Scientist: This site poses an awkward chemical problem: greasy strand residues and tyrosines lie among many lysines and arginines. A binder has to cover the grease without stranding its own polar groups, and live beside all that positive charge. The target is RelE from Fusobacterium, the toxin of a toxin-antitoxin pair, and the binder is a nanobody. Both are numbered sequentially along the chains shown, not by an antibody scheme.

Target: MQEKTKIEIQYSTQVDKFFSKHPEIKKMFIENLKSLYASKEENRKKIDIKILKGISPKQYRMRIGDCRVIFNITRKKTKVYSIFVKKAGFRGDVYK
Starting nanobody: EVQLVESGGGLVQAGGSLRLSCVASGIDASDLNVAWYRQPPGNERDWVATIVLRLIFYADSVKGRFTVSRDNAKNTLYLQMNSLEPEDTATYYCWDEDDKIWGQGTLVTVSS

Folding the sequences together gives this model.
Amino acid sequence: MQEKTKIEIQYSTQVDKFFSKHPEIKKMFIENLKSLYASKEENRKKIDIKILKGISPKQYRMRIGDCRVIFNITRKKTKVYSIFVKKAGFRGDVYK
Amino acid sequence: EVQLVESGGGLVQAGGSLRLSCVASGIDASDLNVAWYRQPPGNERDWVATIVLRLIFYADSVKGRFTVSRDNAKNTLYLQMNSLEPEDTATYYCWDEDDKIWGQGTLVTVSS
């Protein structure tokens, strides 16, 4: 019915390994991303995302409990966005 | 291809309000990852706000005073600036993050 934005997610090697060890965090990360792009907003959860200051491309950080997930958002083409999940870790370790 | 044109700048008294426009061409505004920057006279460009998909972020210095919005019917992004202070004096730019394109800027001067 409604035109929908397509989101393609890719993971760095470090994130693949981190999510393999913490599948509950991966699940929450994906659920949070889906809620940001849902066409209905009535059940949208409050999600802790911060923009990290810096040069292009912009980086974003989602907090999930003690975990931080850093990702980029890039428009590949009309209505198609790529999210590259660059780094995941606990607290300050993700910034190293 | 993609072009961004800012407008709406001018002279305004402290405490006043102003709305800037960033008109896009060559791309739908709904697809833009756009940031507003400002460059005070003699200084570097400072990040002001970002709108990407359904996410909006603000610099601490403007949070609560500035609001970003998108009007897809007019293919335009807006920066509503309220409670303006002399320190907000700058040339304001919109920036297309994905295409690496700046607008030409619009000057805002806030007088005491």

Colleague: One caution first. The complexes are models, and each effect on binding is a computed score of those models, not a measurement. Whether any of these designs really binds is unknown.

Scientist: Round one puts isoleucine in place of Leu55. That nanobody leucine, in the second binding loop (CDR2), rests against the target's Leu36 and Ile49. What happens?

Colleague: The substitution is predicted to be damaging, so the starting design stands. Ile55 still meets Leu36 but loses Ile49, and elsewhere the nanobody's Asp31 loses its salt bridge with target Lys79. Isoleucine is just as greasy as leucine, so the likely problem is its different shape.

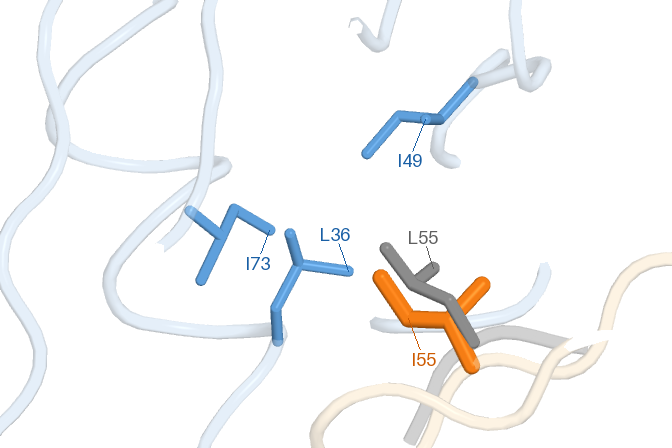
Isoleucine (orange) in place of Leu55 (gray), with the target's Leu36, Ile49 and Ile73 in blue. The close-ups each come from a single predicted structure, whose polar contacts are dashed; a bond that most other predictions lack is treated as absent in the text.

Scientist: Next is glutamine in place of Ala35, in the first loop (CDR1). The alanine has no steady contact with the target.

Colleague: This one is predicted to be advantageous, and glutamine is carried forward. Gln35 now lies against the target's Lys58, where the nanobody's Trp47 also gains contact, although Tyr37 gives up a hydrogen bond to that lysine. Probably the longer, polar side chain simply reaches a lysine that alanine could not.

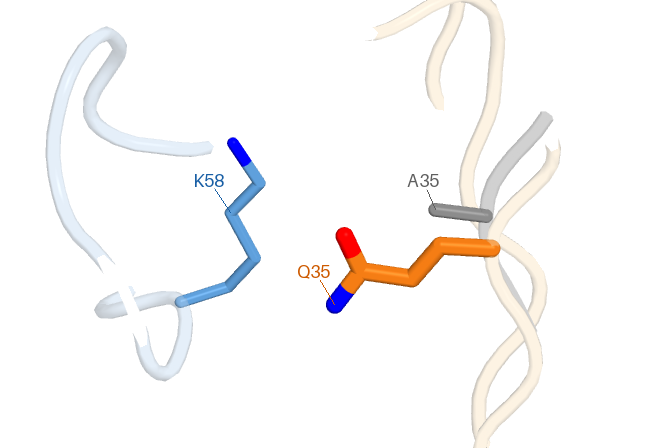
Glutamine in place of Ala35, shown with the target's Lys58.

Scientist: Then alanine in place of Val34, next door. The valine has no steady target contact either.

Colleague: Again the prediction is advantageous, and Ala34 joins Gln35 in the best design so far. Ala34 touches nothing on the target itself. Around it, the side chain of Asn33 gains a hydrogen bond to the backbone of target Ile73, while Asp31 loses one to the backbone of Lys79. The smaller side chain may let the loop settle differently, but the contacts don't prove it.

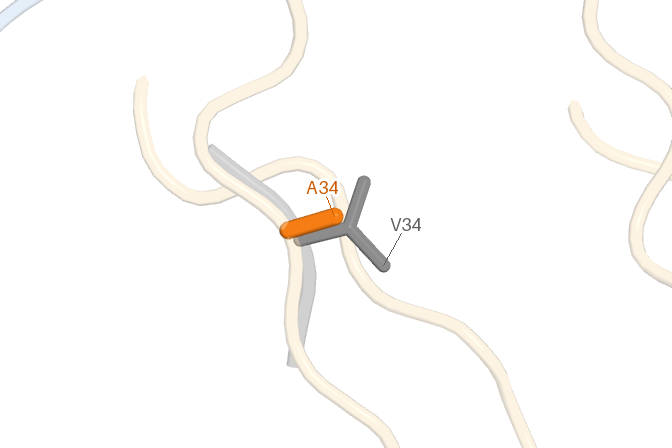
Alanine in place of Val34, with no target residue close enough to be drawn.

Scientist: What about alanine in place of Thr50? This CDR2 threonine sits against the target's Ile51.

Colleague: Damaging, by the prediction, so threonine stays. Ala50 keeps only a glancing contact with Ile51, and nanobody Glu97 loses its contact with target Pro57. New backbone hydrogen bonds from Arg54 to Leu36 and Arg44 don't make up for it. A likely reason is that alanine is too small to fill threonine's place.

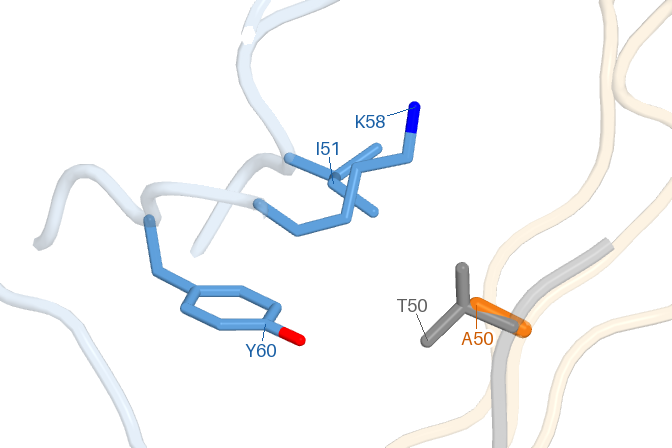
Alanine in place of Thr50, with the target's Ile51, Lys58 and Tyr60.

Scientist: Now a pair: tyrosine in place of Phe57 and glutamate in place of Asp98. Phe57, in CDR2, covers the target's Ile49, Lys50, Ile51 and Tyr60. Asp98, in the third loop (CDR3), touches Thr74 and Arg75, and its side chain hydrogen-bonds to Arg75's backbone.

Colleague: Together they are predicted to be severely damaging, and neither is kept. Tyr57 holds all of phenylalanine's contacts and even adds a hydrogen bond to the backbone of Ile49. Glu98 still touches Thr74 and Arg75 but loses the hydrogen bond. That loss may contribute, though the pair can't be split.

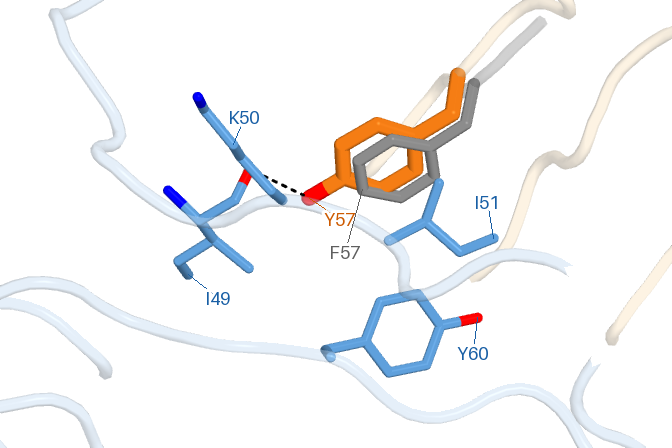
Tyrosine in place of Phe57, with the target's Ile49, Lys50, Ile51 and Tyr60.

Scientist: Another pair: glutamine in place of Arg54 and glutamine in place of Asp98. Arg54, in CDR2, lies on the target's Leu36, with its positive charge close to that of Arg44. Asp98 has the contacts just described.

Colleague: The best design so far survives this round too, since the pair is predicted to be damaging. Gln54 leaves Leu36 for Tyr37 and Arg44, and hydrogen-bonds to Arg44. Gln98 keeps the hydrogen bond to Arg75's backbone but no longer touches Thr74. Losing a negative charge beside Arg75 probably hurts, but the two shares can't be separated.

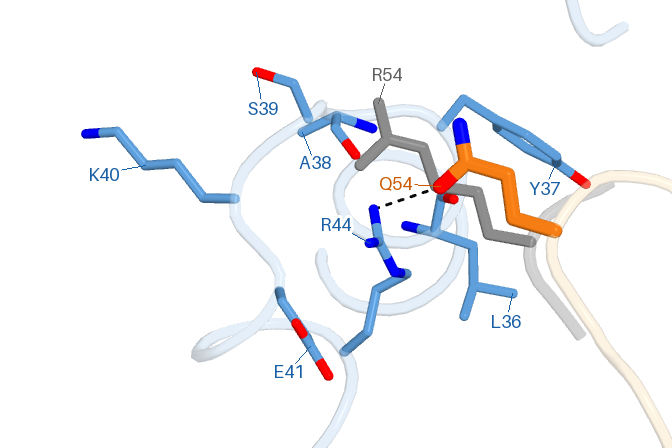
Glutamine in place of Arg54, with the target's Leu36, Tyr37, Ala38, Ser39, Lys40, Glu41 and Arg44.

Scientist: Back to CDR1, with aspartate in place of Gln35. The glutamine rests on target Lys58. Would a negative charge do more there?

Colleague: It is predicted to be tolerated, with no real change, so glutamine remains. Asp35 does form a salt bridge with Lys58. But Trp47 loses its contact with that lysine, and Glu97 loses a hydrogen bond to the lysine's backbone. The new charge pair may only be paying for those losses.

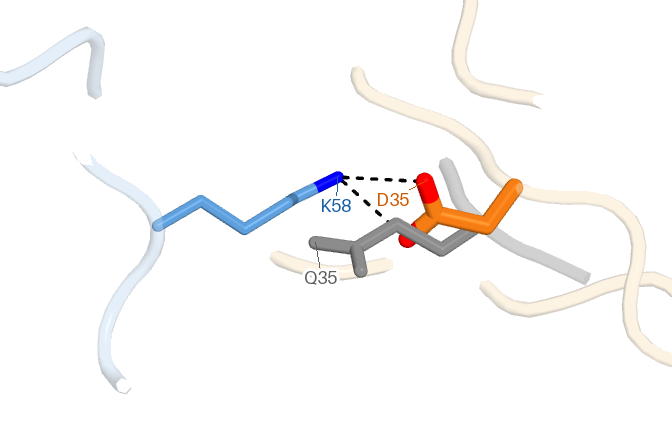
Aspartate in place of Gln35, with the target's Lys58.

Scientist: Glycine in place of Leu32 comes next. This CDR1 leucine only grazes the target's Tyr81.

Colleague: Despite that slight contact, the change is predicted to be damaging, and leucine stays. Gly32 merely brushes Arg75. Its neighbors fare worse: Ile27 comes off Arg75, Ser30 loses its hydrogen bond to Lys79, and Asp31 no longer touches Lys79. Glycine is flexible, so the loop may be held less firmly.

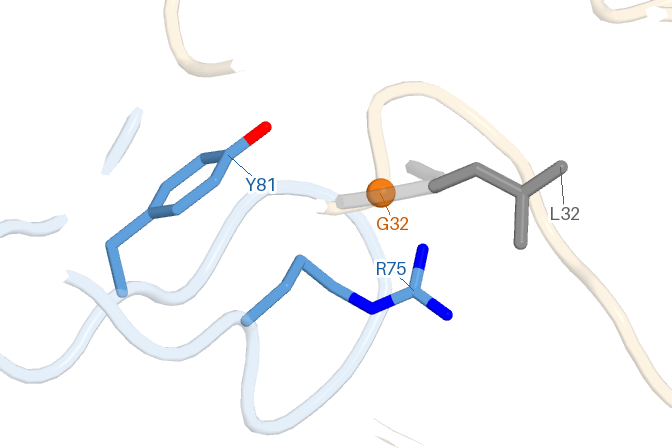
Glycine in place of Leu32, with the target's Arg75 and Tyr81.

Scientist: Consider histidine in place of Phe57, on its own this time. The phenylalanine still covers Ile49, Lys50, Ile51 and Tyr60.

Colleague: That is predicted to be damaging, and phenylalanine is retained. His57 gains a hydrogen bond to Ile49's backbone and keeps Lys50 and Ile51, but its packing against Ile49 and Tyr60 is gone. A more polar ring is probably a poor trade in such a greasy spot.

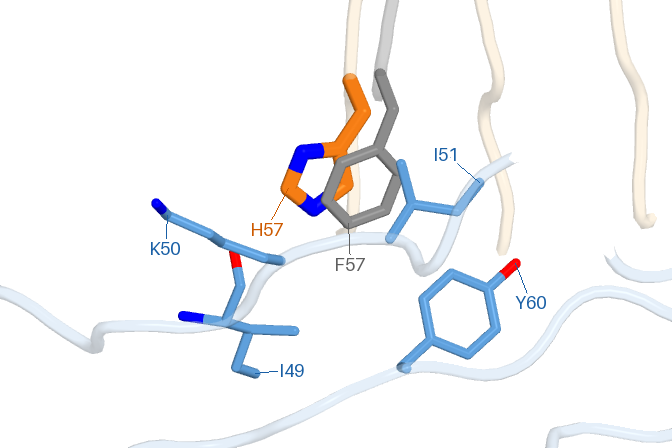
Histidine in place of Phe57, with the target's Ile49, Lys50, Ile51 and Tyr60.

Scientist: And tyrosine in place of Arg54? The arginine sits on Leu36, near the like charge of Arg44.

Colleague: No real change is expected. Tyrosine is tolerated but not adopted. Tyr54 stays on Leu36, adds contact with Arg44, and pairs with Leu36 backbone to backbone. An aromatic ring can evidently cover this patch in the model about as well as arginine does, without the like charge.

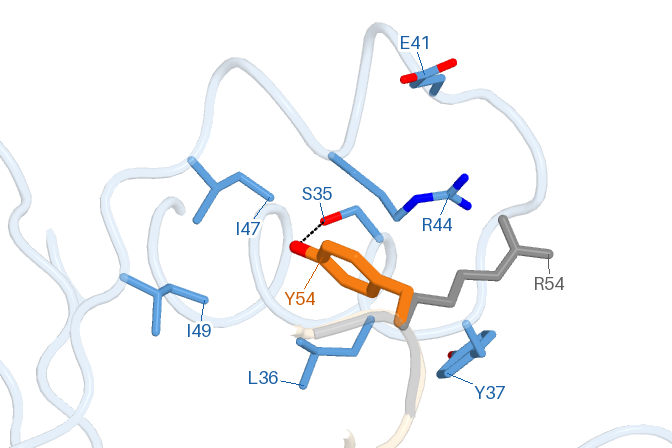
Tyrosine in place of Arg54, with the target's Ser35, Leu36, Tyr37, Glu41, Arg44, Ile47 and Ile49.

Scientist: Another pair: leucine in place of Phe57 and glutamate in place of Asp96. Phe57 has its usual four contacts, while Asp96, in CDR3, has no steady one.

Colleague: Here the prediction is advantageous, and both substitutions enter the best design so far. Leu57 keeps Ile49, Ile51 and Tyr60 and gives up Lys50. Glu96 forms a salt bridge with Arg75. The longer acid probably helps by reaching that arginine, but the round doesn't show how much either change contributes.

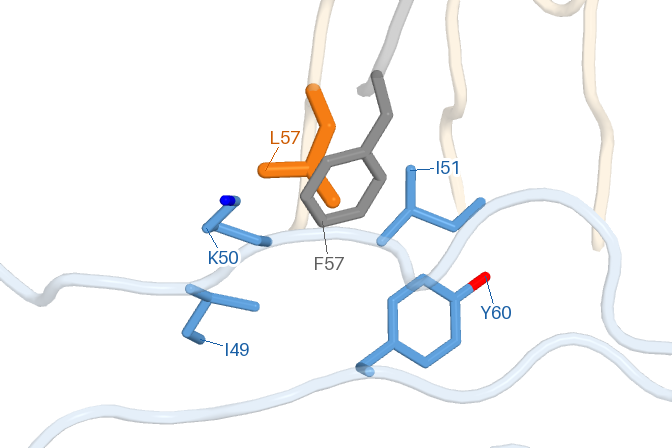
Leucine in place of Phe57, with the target's Ile49, Lys50, Ile51 and Tyr60.

Scientist: On that new background, arginine in place of Thr50 and threonine in place of Arg54. Thr50 now touches Tyr60. Arg54 covers Leu36, Tyr37 and Ala38, pairs with Leu36 backbone to backbone, and its side chain hydrogen-bonds to the backbones of Ala38 and Ser39.

Colleague: The pair is predicted to be severely damaging, and both old residues stay. The model can't place either new side chain with confidence, so there are no new contacts to read. The cause stays open, as does each residue's share.

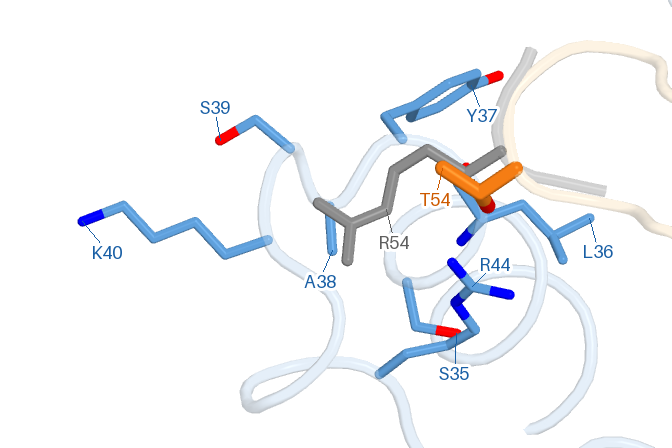
Threonine in place of Arg54, with the target's Ser35, Leu36, Tyr37, Ala38, Ser39, Lys40 and Arg44.

Scientist: Phenylalanine in place of Leu55, then. The leucine now touches Leu36, Ile49 and Tyr60.

Colleague: Severely damaging, according to the prediction, so leucine holds its place. Yet Phe55 keeps all three contacts and adds Tyr37 and Ile73. Meanwhile Arg54 loses both its packing and its backbone pairing with Leu36, and Ile27 comes away from Arg75. The bulkier ring may be crowding its neighbors.

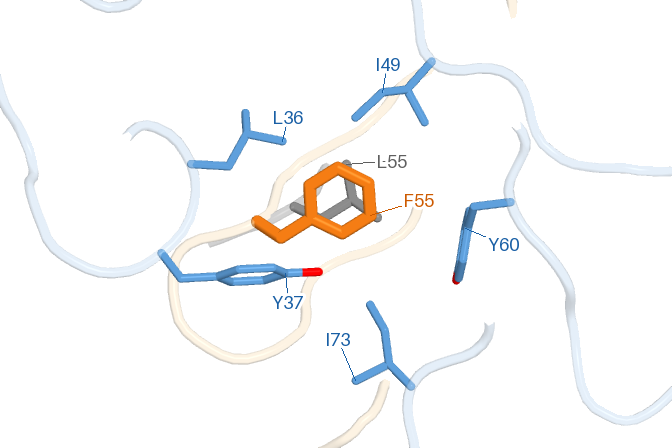
Phenylalanine in place of Leu55, with the target's Leu36, Tyr37, Ile49, Tyr60 and Ile73.

Scientist: Two acids in CDR3 trade lengths: aspartate in place of Glu96 and glutamate in place of Asp99. Each old residue has a salt bridge with Arg75.

Colleague: The pair is predicted to be tolerated, about level with the best design so far, which is left as it was. Both new acids keep their salt bridges with Arg75, though Asp31 loses contact with that arginine. With the charge unchanged, a flat result is unsurprising.

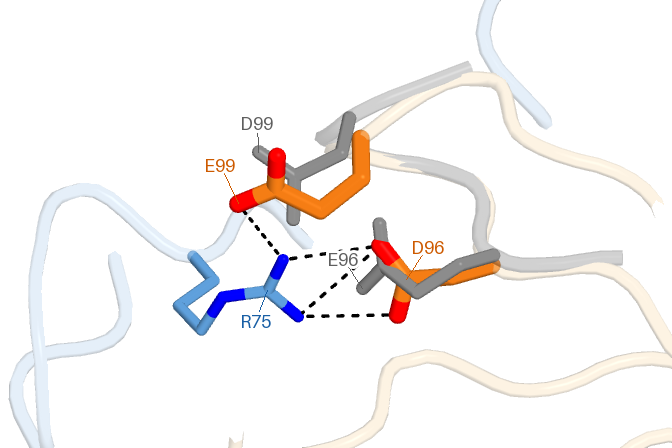
Aspartate in place of Glu96 and glutamate in place of Asp99, with the target's Arg75.

Scientist: Now tyrosine in place of Asp31 and asparagine in place of Arg54. Asp31, in CDR1, touches Arg75 and Lys79. Its backbone hydrogen-bonds to Arg75 and Tyr81, and its side chain to Lys79's backbone. Arg54 is as before.

Colleague: Damaging, the prediction says, and neither is kept. Tyr31 keeps the backbone hydrogen bonds but loses the side-chain one and the contact with Arg75. Asn54 hydrogen-bonds to the backbones of Ser35, Leu36 and Ala38, yet no longer covers Tyr37 or Ala38. Removing aspartate's negative charge near Arg75 and Lys79 may matter, though the pair hides which change costs more.

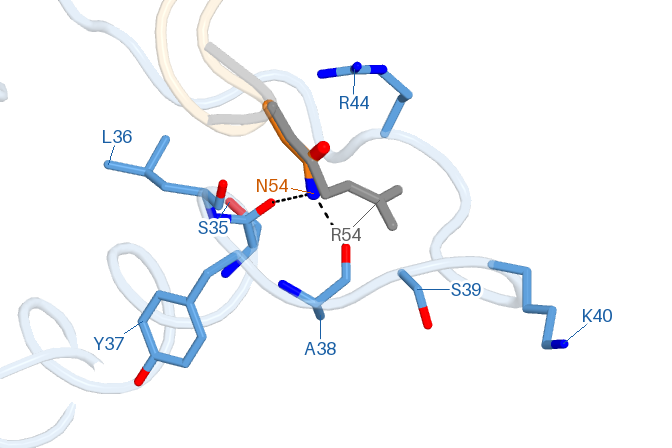
Asparagine in place of Arg54, with the target's Ser35, Leu36, Tyr37, Ala38, Ser39, Lys40 and Arg44.

Scientist: Tyrosine in place of Leu32 and glycine in place of Asn33, both in CDR1. Leu32 only grazes Arg75 and Tyr81. Asn33 packs against Tyr81, hydrogen-bonds to it through its backbone, and reaches Ile73's backbone with its side chain.

Colleague: This pair is predicted to be severely damaging, and the old residues remain. Tyr32 makes a backbone hydrogen bond to Tyr81, but Gly33 hardly meets that tyrosine. Glycine has no side chain to replace asparagine's hydrogen bond, which probably accounts for part of the loss.

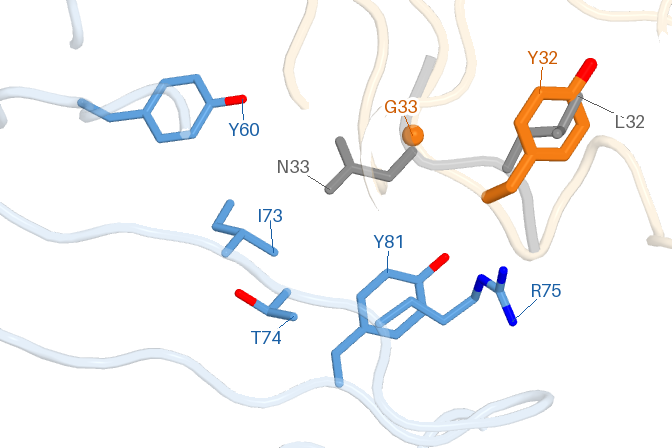
Tyrosine in place of Leu32 and glycine in place of Asn33, with the target's Tyr60, Ile73, Thr74, Arg75 and Tyr81.

Scientist: So which design stands at the end?

Colleague: The one with Ala34, Gln35, Leu57 and Glu96. It is predicted to be a large improvement on the start.

Final nanobody: EVQLVESGGGLVQAGGSLRLSCVASGIDASDLNAQWYRQPPGNERDWVATIVLRLILYADSVKGRFTVSRDNAKNTLYLQMNSLEPEDTATYYCWEEDDKIWGQGTLVTVSS

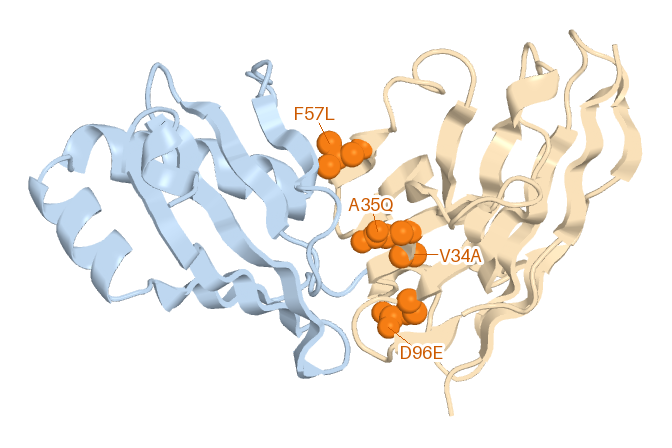
The whole final complex, with the target in pale blue, the nanobody in pale orange, and the side chains that differ from the start as orange spheres.

Scientist: What does this target want from a binder, then?

Colleague: The predictions favor grease at the center and acid at the edge. In CDR2, position 55 wants leucine: isoleucine and phenylalanine both score worse, so shape counts as well as greasiness. Position 57, over Ile49, Ile51 and Tyr60, also favors a greasy side chain. Histidine fails there alone. Leucine is in the final design, but it arrived with Glu96, and tyrosine failed alongside another change, so those two verdicts are less certain.

Position 50 prefers threonine to alanine. At 54, arginine and tyrosine score alike over Leu36. Glutamine, threonine and asparagine all appear in losing pairs, which is a warning rather than proof.

Around the target's Arg75, acids suit positions 96, 98 and 99. Aspartate and glutamate look interchangeable at 96 and 99 when swapped together. At 98, aspartate is the safer choice, though both of its replacements were tested in pairs. Asp31 also faces Arg75 and Lys79, and its one replacement came in a losing pair.

In CDR1, position 35 favors a polar or acidic side chain that can reach Lys58, and 34 favors a small one. Leu32 is worth keeping although it hardly touches the target, and Asn33 probably is too. What to avoid is glycine in that loop, extra bulk at 55, and polar rings at 57. A longer contact list is no guarantee either: Phe55 gained contacts and still scored far worse.